User: The starting design is a nanobody directed at a fibronectin type-III domain-containing protein from the Bacteroidota/Chlorobiota group.

Target sequence: MKSMPVTNVSVTRGDENGEINITWDSLRHAELYVIQYGTGSRGDQKEDVSWKVADIINESNYTIKGLKKSKTYLFRVAAVTAKKQGPWSKTVKKSIDNN

Starting binder: QVQLVESGGGSVQAGGSLRLSCAASGQTGKIYATGWFRQAPGKEREGVAALAISFGFTYYADSVKGRFTVSLDNAKNTVYLQMNSLKPEDTALYYCAAATDKRVSLGREDSYGYWGQGTQVTVSA

Predicted complex (target, then binder):
Amino acid sequence: MKSMPVTNVSVTRGDENGEINITWDSLRHAELYVIQYGTGSRGDQKEDVSWKVADIINESNYTIKGLKKSKTYLFRVAAVTAKKQGPWSKTVKKSIDNN
Amino acid sequence: QVQLVESGGGSVQAGGSLRLSCAASGQTGKIYATGWFRQAPGKEREGVAALAISFGFTYYADSVKGRFTVSLDNAKNTVYLQMNSLKPEDTALYYCAAATDKRVSLGREDSYGYWGQGTQVTVSA
Repeated sequence: MKSMPVTNVSVTRGDENGEINITWDSLRHAELYVIQYGTGSRGDQKEDVSWKVADIINESNYTIKGLKKSKTYLFRVAAVTAKKQGPWSKTVKKSIDNN
Repeated sequence: QVQLVESGGGSVQAGGSLRLSCAASGQTGKIYATGWFRQAPGKEREGVAALAISFGFTYYADSVKGRFTVSLDNAKNTVYLQMNSLKPEDTALYYCAAATDKRVSLGREDSYGYWGQGTQVTVSA
């Protein structure tokens, strides 16, 4: 069974400073989702990003906490199907506002 | 309903290895994930490694990736944490945890409803 990329990844401001909510369309055969975030300085190239795993969950939404104010983060999600991680979603950019 | 007992802790010099064991008993058929957490003196407890049992997928904290390996022996209902290339900063009380809730999160403590009492790991320079 071939994994499909996660689509419609959306990042919005969370309830507290330094929080963001990330949502995406669920995939029918996905068992888990890997959520990554990182900082990209000025590159569009994915190899320039130091990706960190925010969490690995079985829902299609998550709240990332502890992000730095006035910083721009990149986000991506991949589905896990049958023990195998599929392709990454399109990268989404979000700047963390002070207020 | 689920009891967890850790073992295998101890003292070791930097660069050494230890293997922790977590034996589960009770209603173990409902466990969908097991994890290892650690707490160093004066620090908050942090996730180290986790296994989503039904999916066979593993998660590792960046600080231990490549050095620690989690595995499961289904016949013995026992989860292992193999710790290689140990560093003094790995010194901590290590906890085994299990989750039975349908909402899966491998990295968050509040998803784990069952906890062992901990086993001490001390790594000397």

How does the binder sit on the target?

Expert: It meets a surface made mostly of strands, using its CDR2 and CDR3 loops. Residues are numbered sequentially along each chain, without an antibody numbering scheme. The structures and the changes in binding all come from a computational assessment of predicted interfaces, and none is measured.

In CDR2, Phe55 rests against the target's Glu31 and Leu32, Phe57 against its Leu32 and Val80, and Tyr59 against its Val53 and Ile56. In CDR3, Val104 lies on target Asn58, while Leu106 both packs against target Ile56 and hydrogen-bonds to it, backbone to backbone. Binder Ser105 and the backbone of Gly107 hydrogen-bond to target Asp55, and binder Arg108 leans on target Tyr62.

User: Binder Arg103 in CDR3 only grazes target Glu59. Does predicted binding get worse or better with Arg103Leu?

Expert: Worse, most likely. The design has no reliable placement on the target. Leucine removes a positive charge near an acidic residue, which may matter, though so light a contact doesn't fully explain the loss.

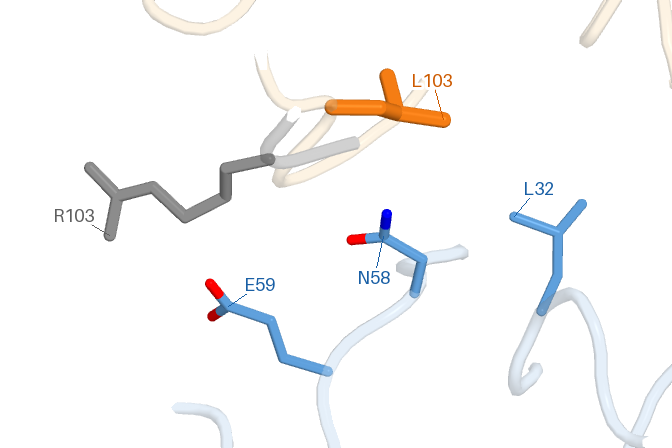
Arg103Leu is laid onto the earlier design's pose, with the old side chain in gray, the new one in orange, and target Leu32, Asn58 and Glu59 in blue. In every panel, a dashed line is a polar contact in that particular model; the text follows the consensus of the predictions, so the two can differ.

User: Binder Leu106 sits against target Ile56 and pairs with its backbone. Does Leu106Phe leave the predicted affinity intact?

Expert: No, predicted affinity drops sharply, and no convincing bound arrangement emerges. A larger, rigid ring probably cannot fit where the two backbones come close enough to hydrogen-bond.

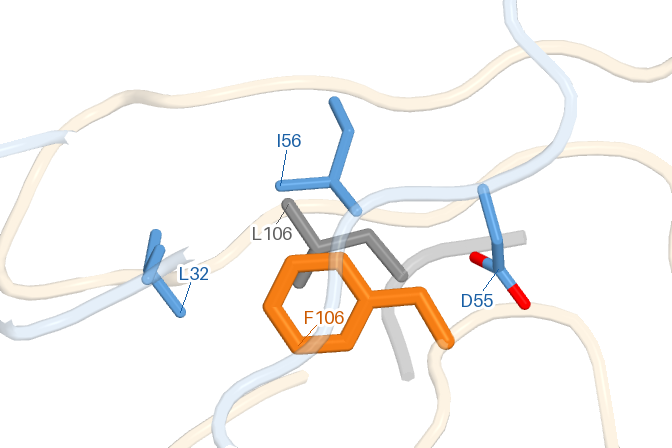
Leu106Phe is shown with target Leu32, Asp55 and Ile56.

User: Binder Ala52 in CDR2 just brushes target Leu32. How does Ala52Trp look for binding?

Expert: Poor; modelled binding deteriorates, and the binder's position becomes uncertain. A light contact need not mean there is an empty pocket, and tryptophan may need more room than this spot offers.

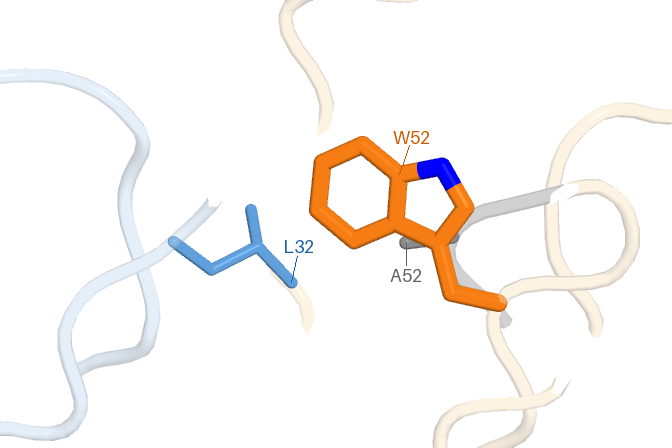
Ala52Trp appears beside target Leu32.

User: Is Ala52Phe, at that same light contact with target Leu32, likely to hurt the interaction?

Expert: Yes, it is predicted to hurt. The smaller ring also leaves the complex without a dependable structure, which suggests that the position suits a small side chain.

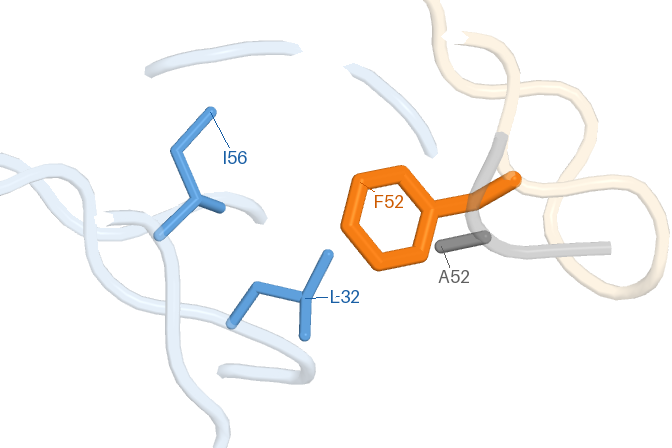
Ala52Phe is shown with target Leu32 and Ile56.

User: Return to binder Arg103 and its faint contact with target Glu59. Identify the impact of Arg103Gly on computed binding strength.

Expert: Computed binding strength decreases, so the starting sequence remains the working design. The variant cannot be placed with confidence. Since both hydrophobic leucine and flexible glycine fall short, arginine's charge or reach probably contributes something.

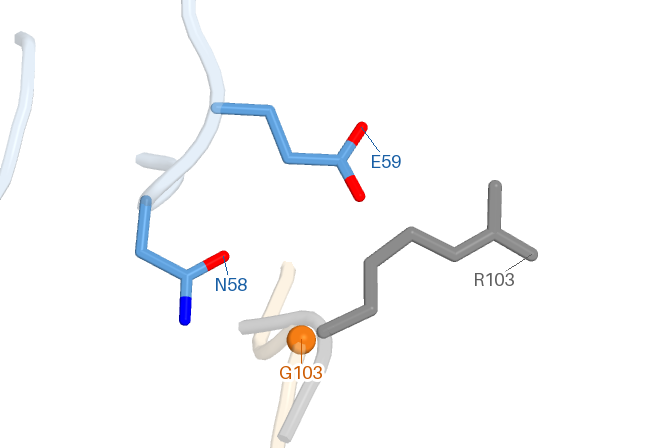
Arg103Gly is drawn with target Asn58 and Glu59.

User: Binder Phe57 in CDR2 lies against target Leu32 and Val80. Is binding expected to get worse or better with Phe57Leu?

Expert: Better, according to the prediction, and Phe57Leu enters the working design. Leucine keeps the contact with target Val80 and trades target Leu32 for Ile56. Elsewhere, the binder's framework residue Asp62 comes against target Lys52, while binder Tyr59 stops packing against target Ile56. The smaller, still hydrophobic side chain may let the binder settle more comfortably, so the gain need not be purely local.

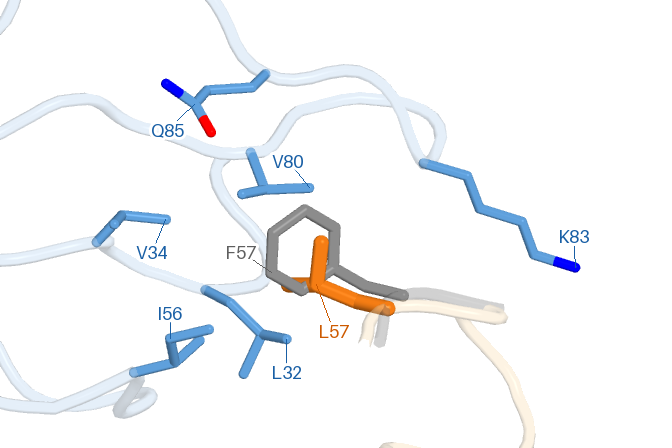
Phe57Leu is shown among target Leu32, Val34, Ile56, Val80, Lys83 and Gln85.

User: Binder Tyr59 now only skims target Val53, Ala54 and Asp55. Does Tyr59Ala leave the modelled affinity intact?

Expert: No, modelled affinity falls steeply, with no trustworthy pose remaining. Those slight contacts don't account for such a large effect. The ring may support the binder's own loops or cover the target strand in a way alanine cannot.

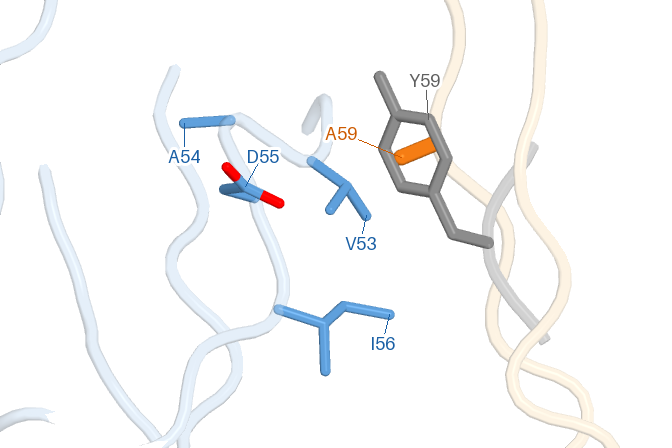
Tyr59Ala appears alongside target Val53, Ala54, Asp55 and Ile56.

User: In the working design, Leu106 rests on target Ile56, and its backbone hydrogen-bonds to target Asp55 and Ile56. How does Leu106Trp look for binding?

Expert: Very poor; predicted binding deteriorates greatly. As with phenylalanine, the binder finds no clear seat. Both results suggest that aromatic bulk here disrupts the close approach of CDR3 to the target strand.

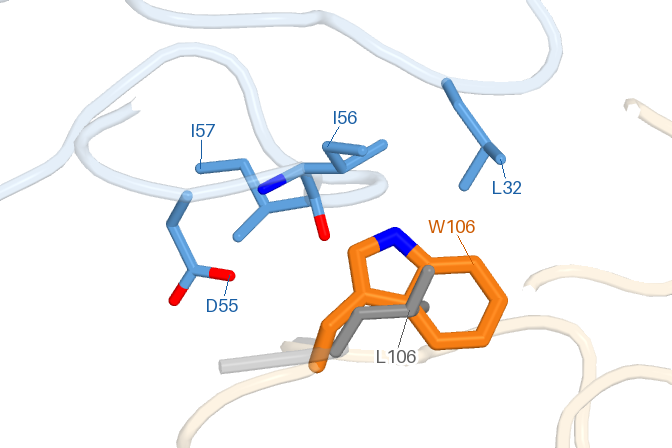
Leu106Trp is shown with target Leu32, Asp55, Ile56 and Ile57.

User: Next door, binder Gly107 hydrogen-bonds through its backbone to target Asp55. Is Gly107Pro likely to hurt the interaction?

Expert: Yes, it is expected to hurt badly, and the bound geometry is left unresolved. Proline has no backbone amide hydrogen to donate to an aspartate, and its ring restricts the shape of a loop. Either could be responsible.

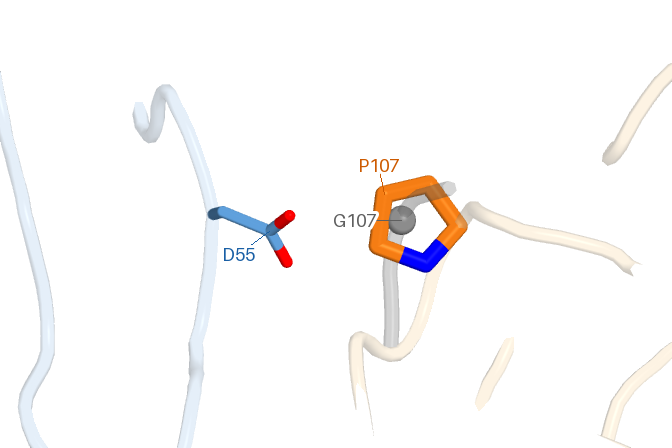
Gly107Pro is drawn beside target Asp55.

User: Binder Ser54 in CDR2 scarcely reaches target Lys83. Identify the impact of Ser54Trp on predicted binding strength.

Expert: Predicted binding strength is essentially unaffected, so serine stays. The tryptophan's backbone hydrogen-bonds to target Lys83, and binder Arg108 is no longer close to the like charge of target Lys65, but neither brings a clear gain. The large ring is probably tolerated because it lies outside the interface.

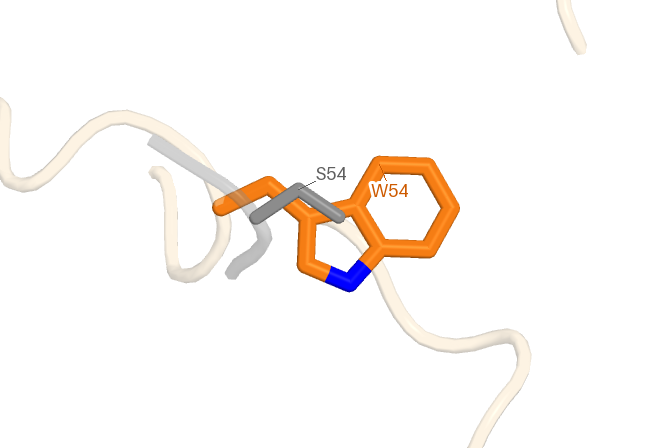
Ser54Trp is shown with no target residue close enough to be drawn.

User: Binder Arg108 in CDR3 leans on target Tyr62, close to the positive target Lys65. Does modelled binding get worse or better with Arg108Asp?

Expert: Worse, most likely. Aspartate loses the contact with target Tyr62 and only grazes target Asp55. Reversing the charge removes a possible repulsion, but the long arginine's packing seems to be worth more, and an acid near the target's aspartate may bring a repulsion of its own.

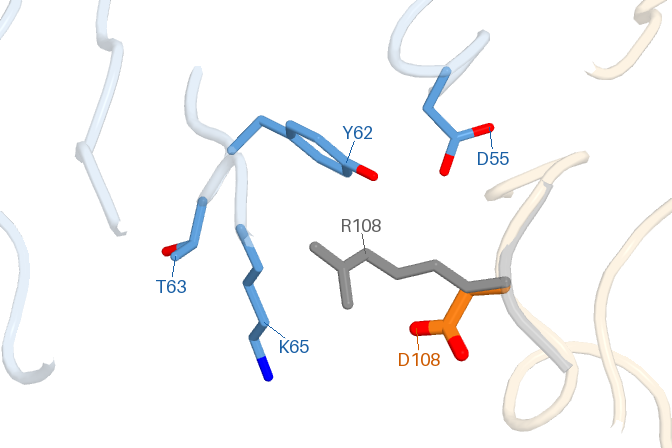
Arg108Asp is shown with target Asp55, Tyr62, Thr63 and Lys65.

User: Binder Val104 in CDR3 now touches target Leu32 and Asn58, with backbone hydrogen bonds to the latter. Does Val104Ile leave the computed affinity intact?

Expert: Computed affinity actually increases, and Val104Ile joins Phe57Leu in the working design. Isoleucine has the same partners and hydrogen bonds, so no new contact explains the gain. Its extra carbon plausibly fills the space more snugly while preserving valine's branching near the backbone.

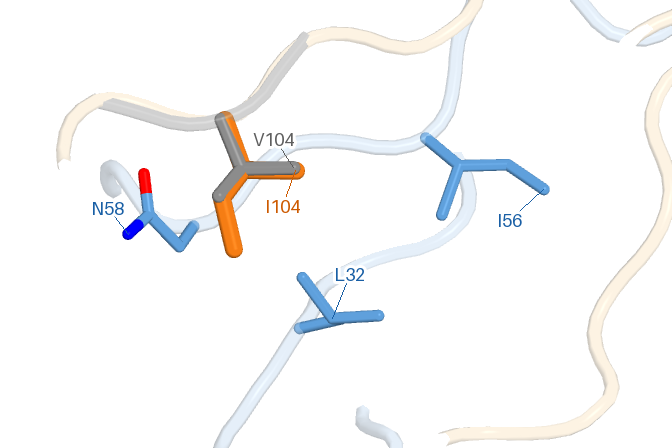
Val104Ile appears with target Leu32, Ile56 and Asn58.

User: Binder Lys30 in CDR1 has no consistent contact with the target. How does Lys30Ser look for binding?

Expert: Unremarkable, with predicted binding about the same, and lysine is kept. Serine makes no lasting contact either, so the position probably has little part in the interface.

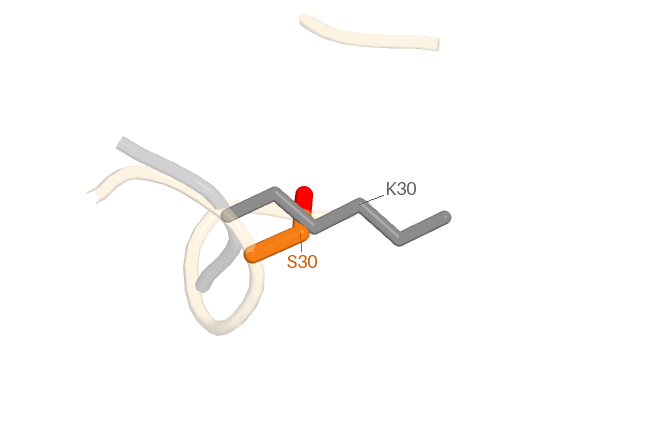
Lys30Ser is shown without target residues, as none is near enough to draw.

User: Binder Ser105 in CDR3 hydrogen-bonds to target Asp55. Is Ser105Tyr likely to hurt the interaction?

Expert: Yes, the modelled interaction weakens. Tyrosine lies against target Ile57, Glu59 and Tyr62 but gives up the hydrogen bond. The broader contact apparently cannot replace a small hydroxyl side chain well placed beside the aspartate.

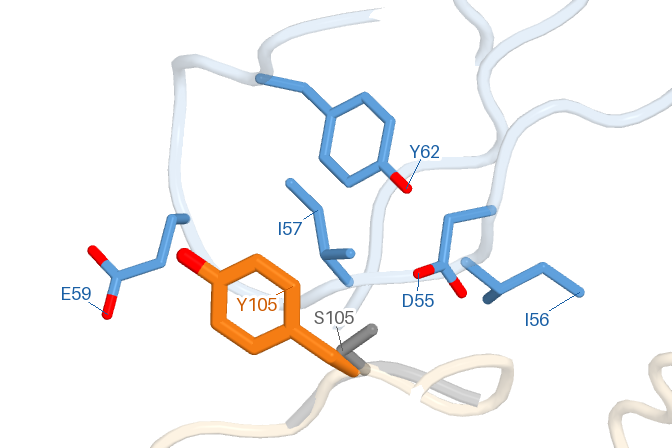
Ser105Tyr is drawn among target Asp55, Ile56, Ile57, Glu59 and Tyr62.

User: Consider binder Gly107 again, with its backbone bond to target Asp55. Identify the impact of Gly107Ala on expected binding strength.

Expert: Expected binding strength increases, and the working design takes on Gly107Ala. Alanine keeps the hydrogen bond and also packs against target Asp55. Unlike proline, it retains the amide hydrogen, so it probably adds contact, and perhaps steadies the loop, at little cost.

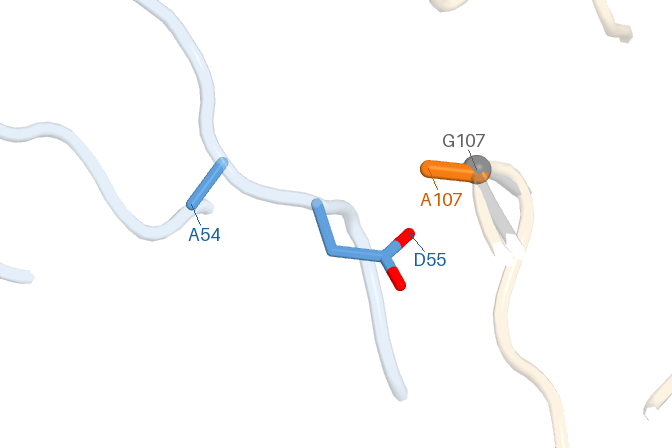
Gly107Ala is shown beside target Ala54 and Asp55.

User: Binder Ala52 still makes only slight contact with target Leu32. Does predicted binding get worse or better with Ala52Ile?

Expert: Worse, most likely. Isoleucine does press against target Leu32, but binder Ile104 loses its packing with target Leu32 and Asn58. Binder Arg103 also loses the packing it has by now gained against target Glu59. Added bulk here seems to displace CDR3, which would fit the tryptophan and phenylalanine results too.

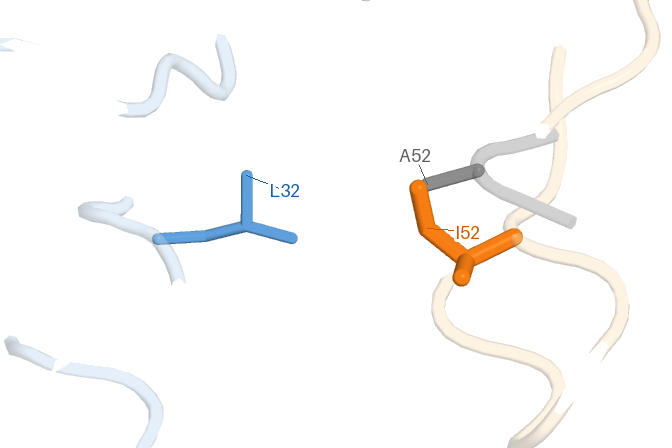
Ala52Ile appears next to target Leu32.

User: Binder Phe55 in CDR2 rests on target Glu31, Leu32 and Lys83. Does Phe55Tyr leave the predicted affinity intact?

Expert: Yes, predicted affinity is about the same, and phenylalanine stays. Tyrosine keeps target Glu31 and Leu32 as partners but loses Lys83. The shared ring probably does the work, with no evident benefit from the hydroxyl.

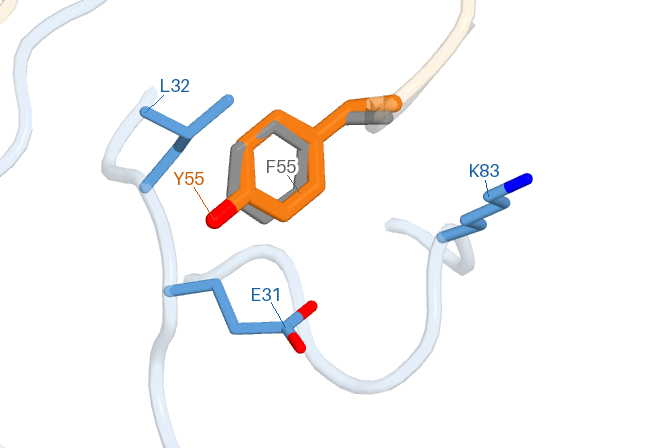
Phe55Tyr is shown with target Glu31, Leu32 and Lys83.

User: Which design comes out best overall?

Expert: The one carrying Phe57Leu/Val104Ile/Gly107Ala. It is predicted to bind far better than the starting design, although confidence in its modelled interface is only moderate.

Final binder: QVQLVESGGGSVQAGGSLRLSCAASGQTGKIYATGWFRQAPGKEREGVAALAISFGLTYYADSVKGRFTVSLDNAKNTVYLQMNSLKPEDTALYYCAAATDKRISLAREDSYGYWGQGTQVTVSA

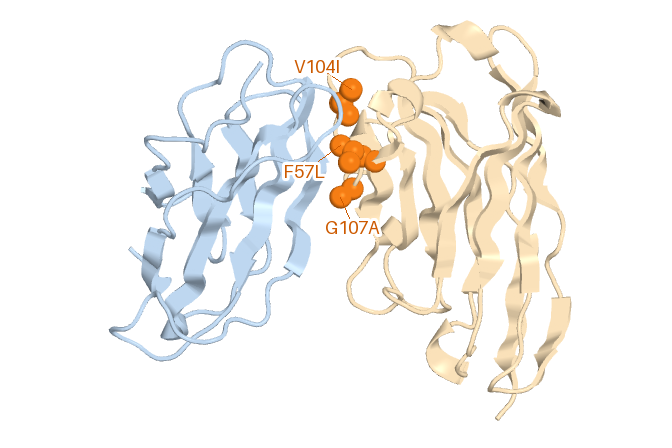
The whole final complex is shown with the target in pale blue, the binder in pale orange, and the side chains changed by Phe57Leu/Val104Ile/Gly107Ala as orange spheres.

User: What does this target want from a binder?

Expert: The predictions favor a CDR3 that closely follows the target from Asp55 to Glu59, held largely by backbone hydrogen bonds. In the final design, these join binder Lys102 and Ile104 to target Asn58, binder Leu106 to target Asp55 and Ile56, and binder Ala107 to target Asp55. The preferred binder side chains at its center are modest in size: isoleucine at 104, a hydrogen-bonding serine at 105, leucine at 106 and alanine at 107. Arginines flank them, with binder Arg103 forming a salt bridge to target Glu59 and binder Arg108 lying on target Tyr62.

In CDR2, the predictions favor an aromatic ring at 55 over target Glu31 and Leu32, leucine at 57 against target Ile56 and Val80, and tyrosine at 59 by target Val53. Binder positions 30 and 54 each tolerate the substitution tried.

They argue against bulk at binder position 52, aromatic rings at 105 or 106, proline at 107, and stripping away Tyr59 or either flanking arginine, even where the contact looks slight. The predicted gains all come from small adjustments in nonpolar size and shape that leave the backbone hydrogen bonds in place.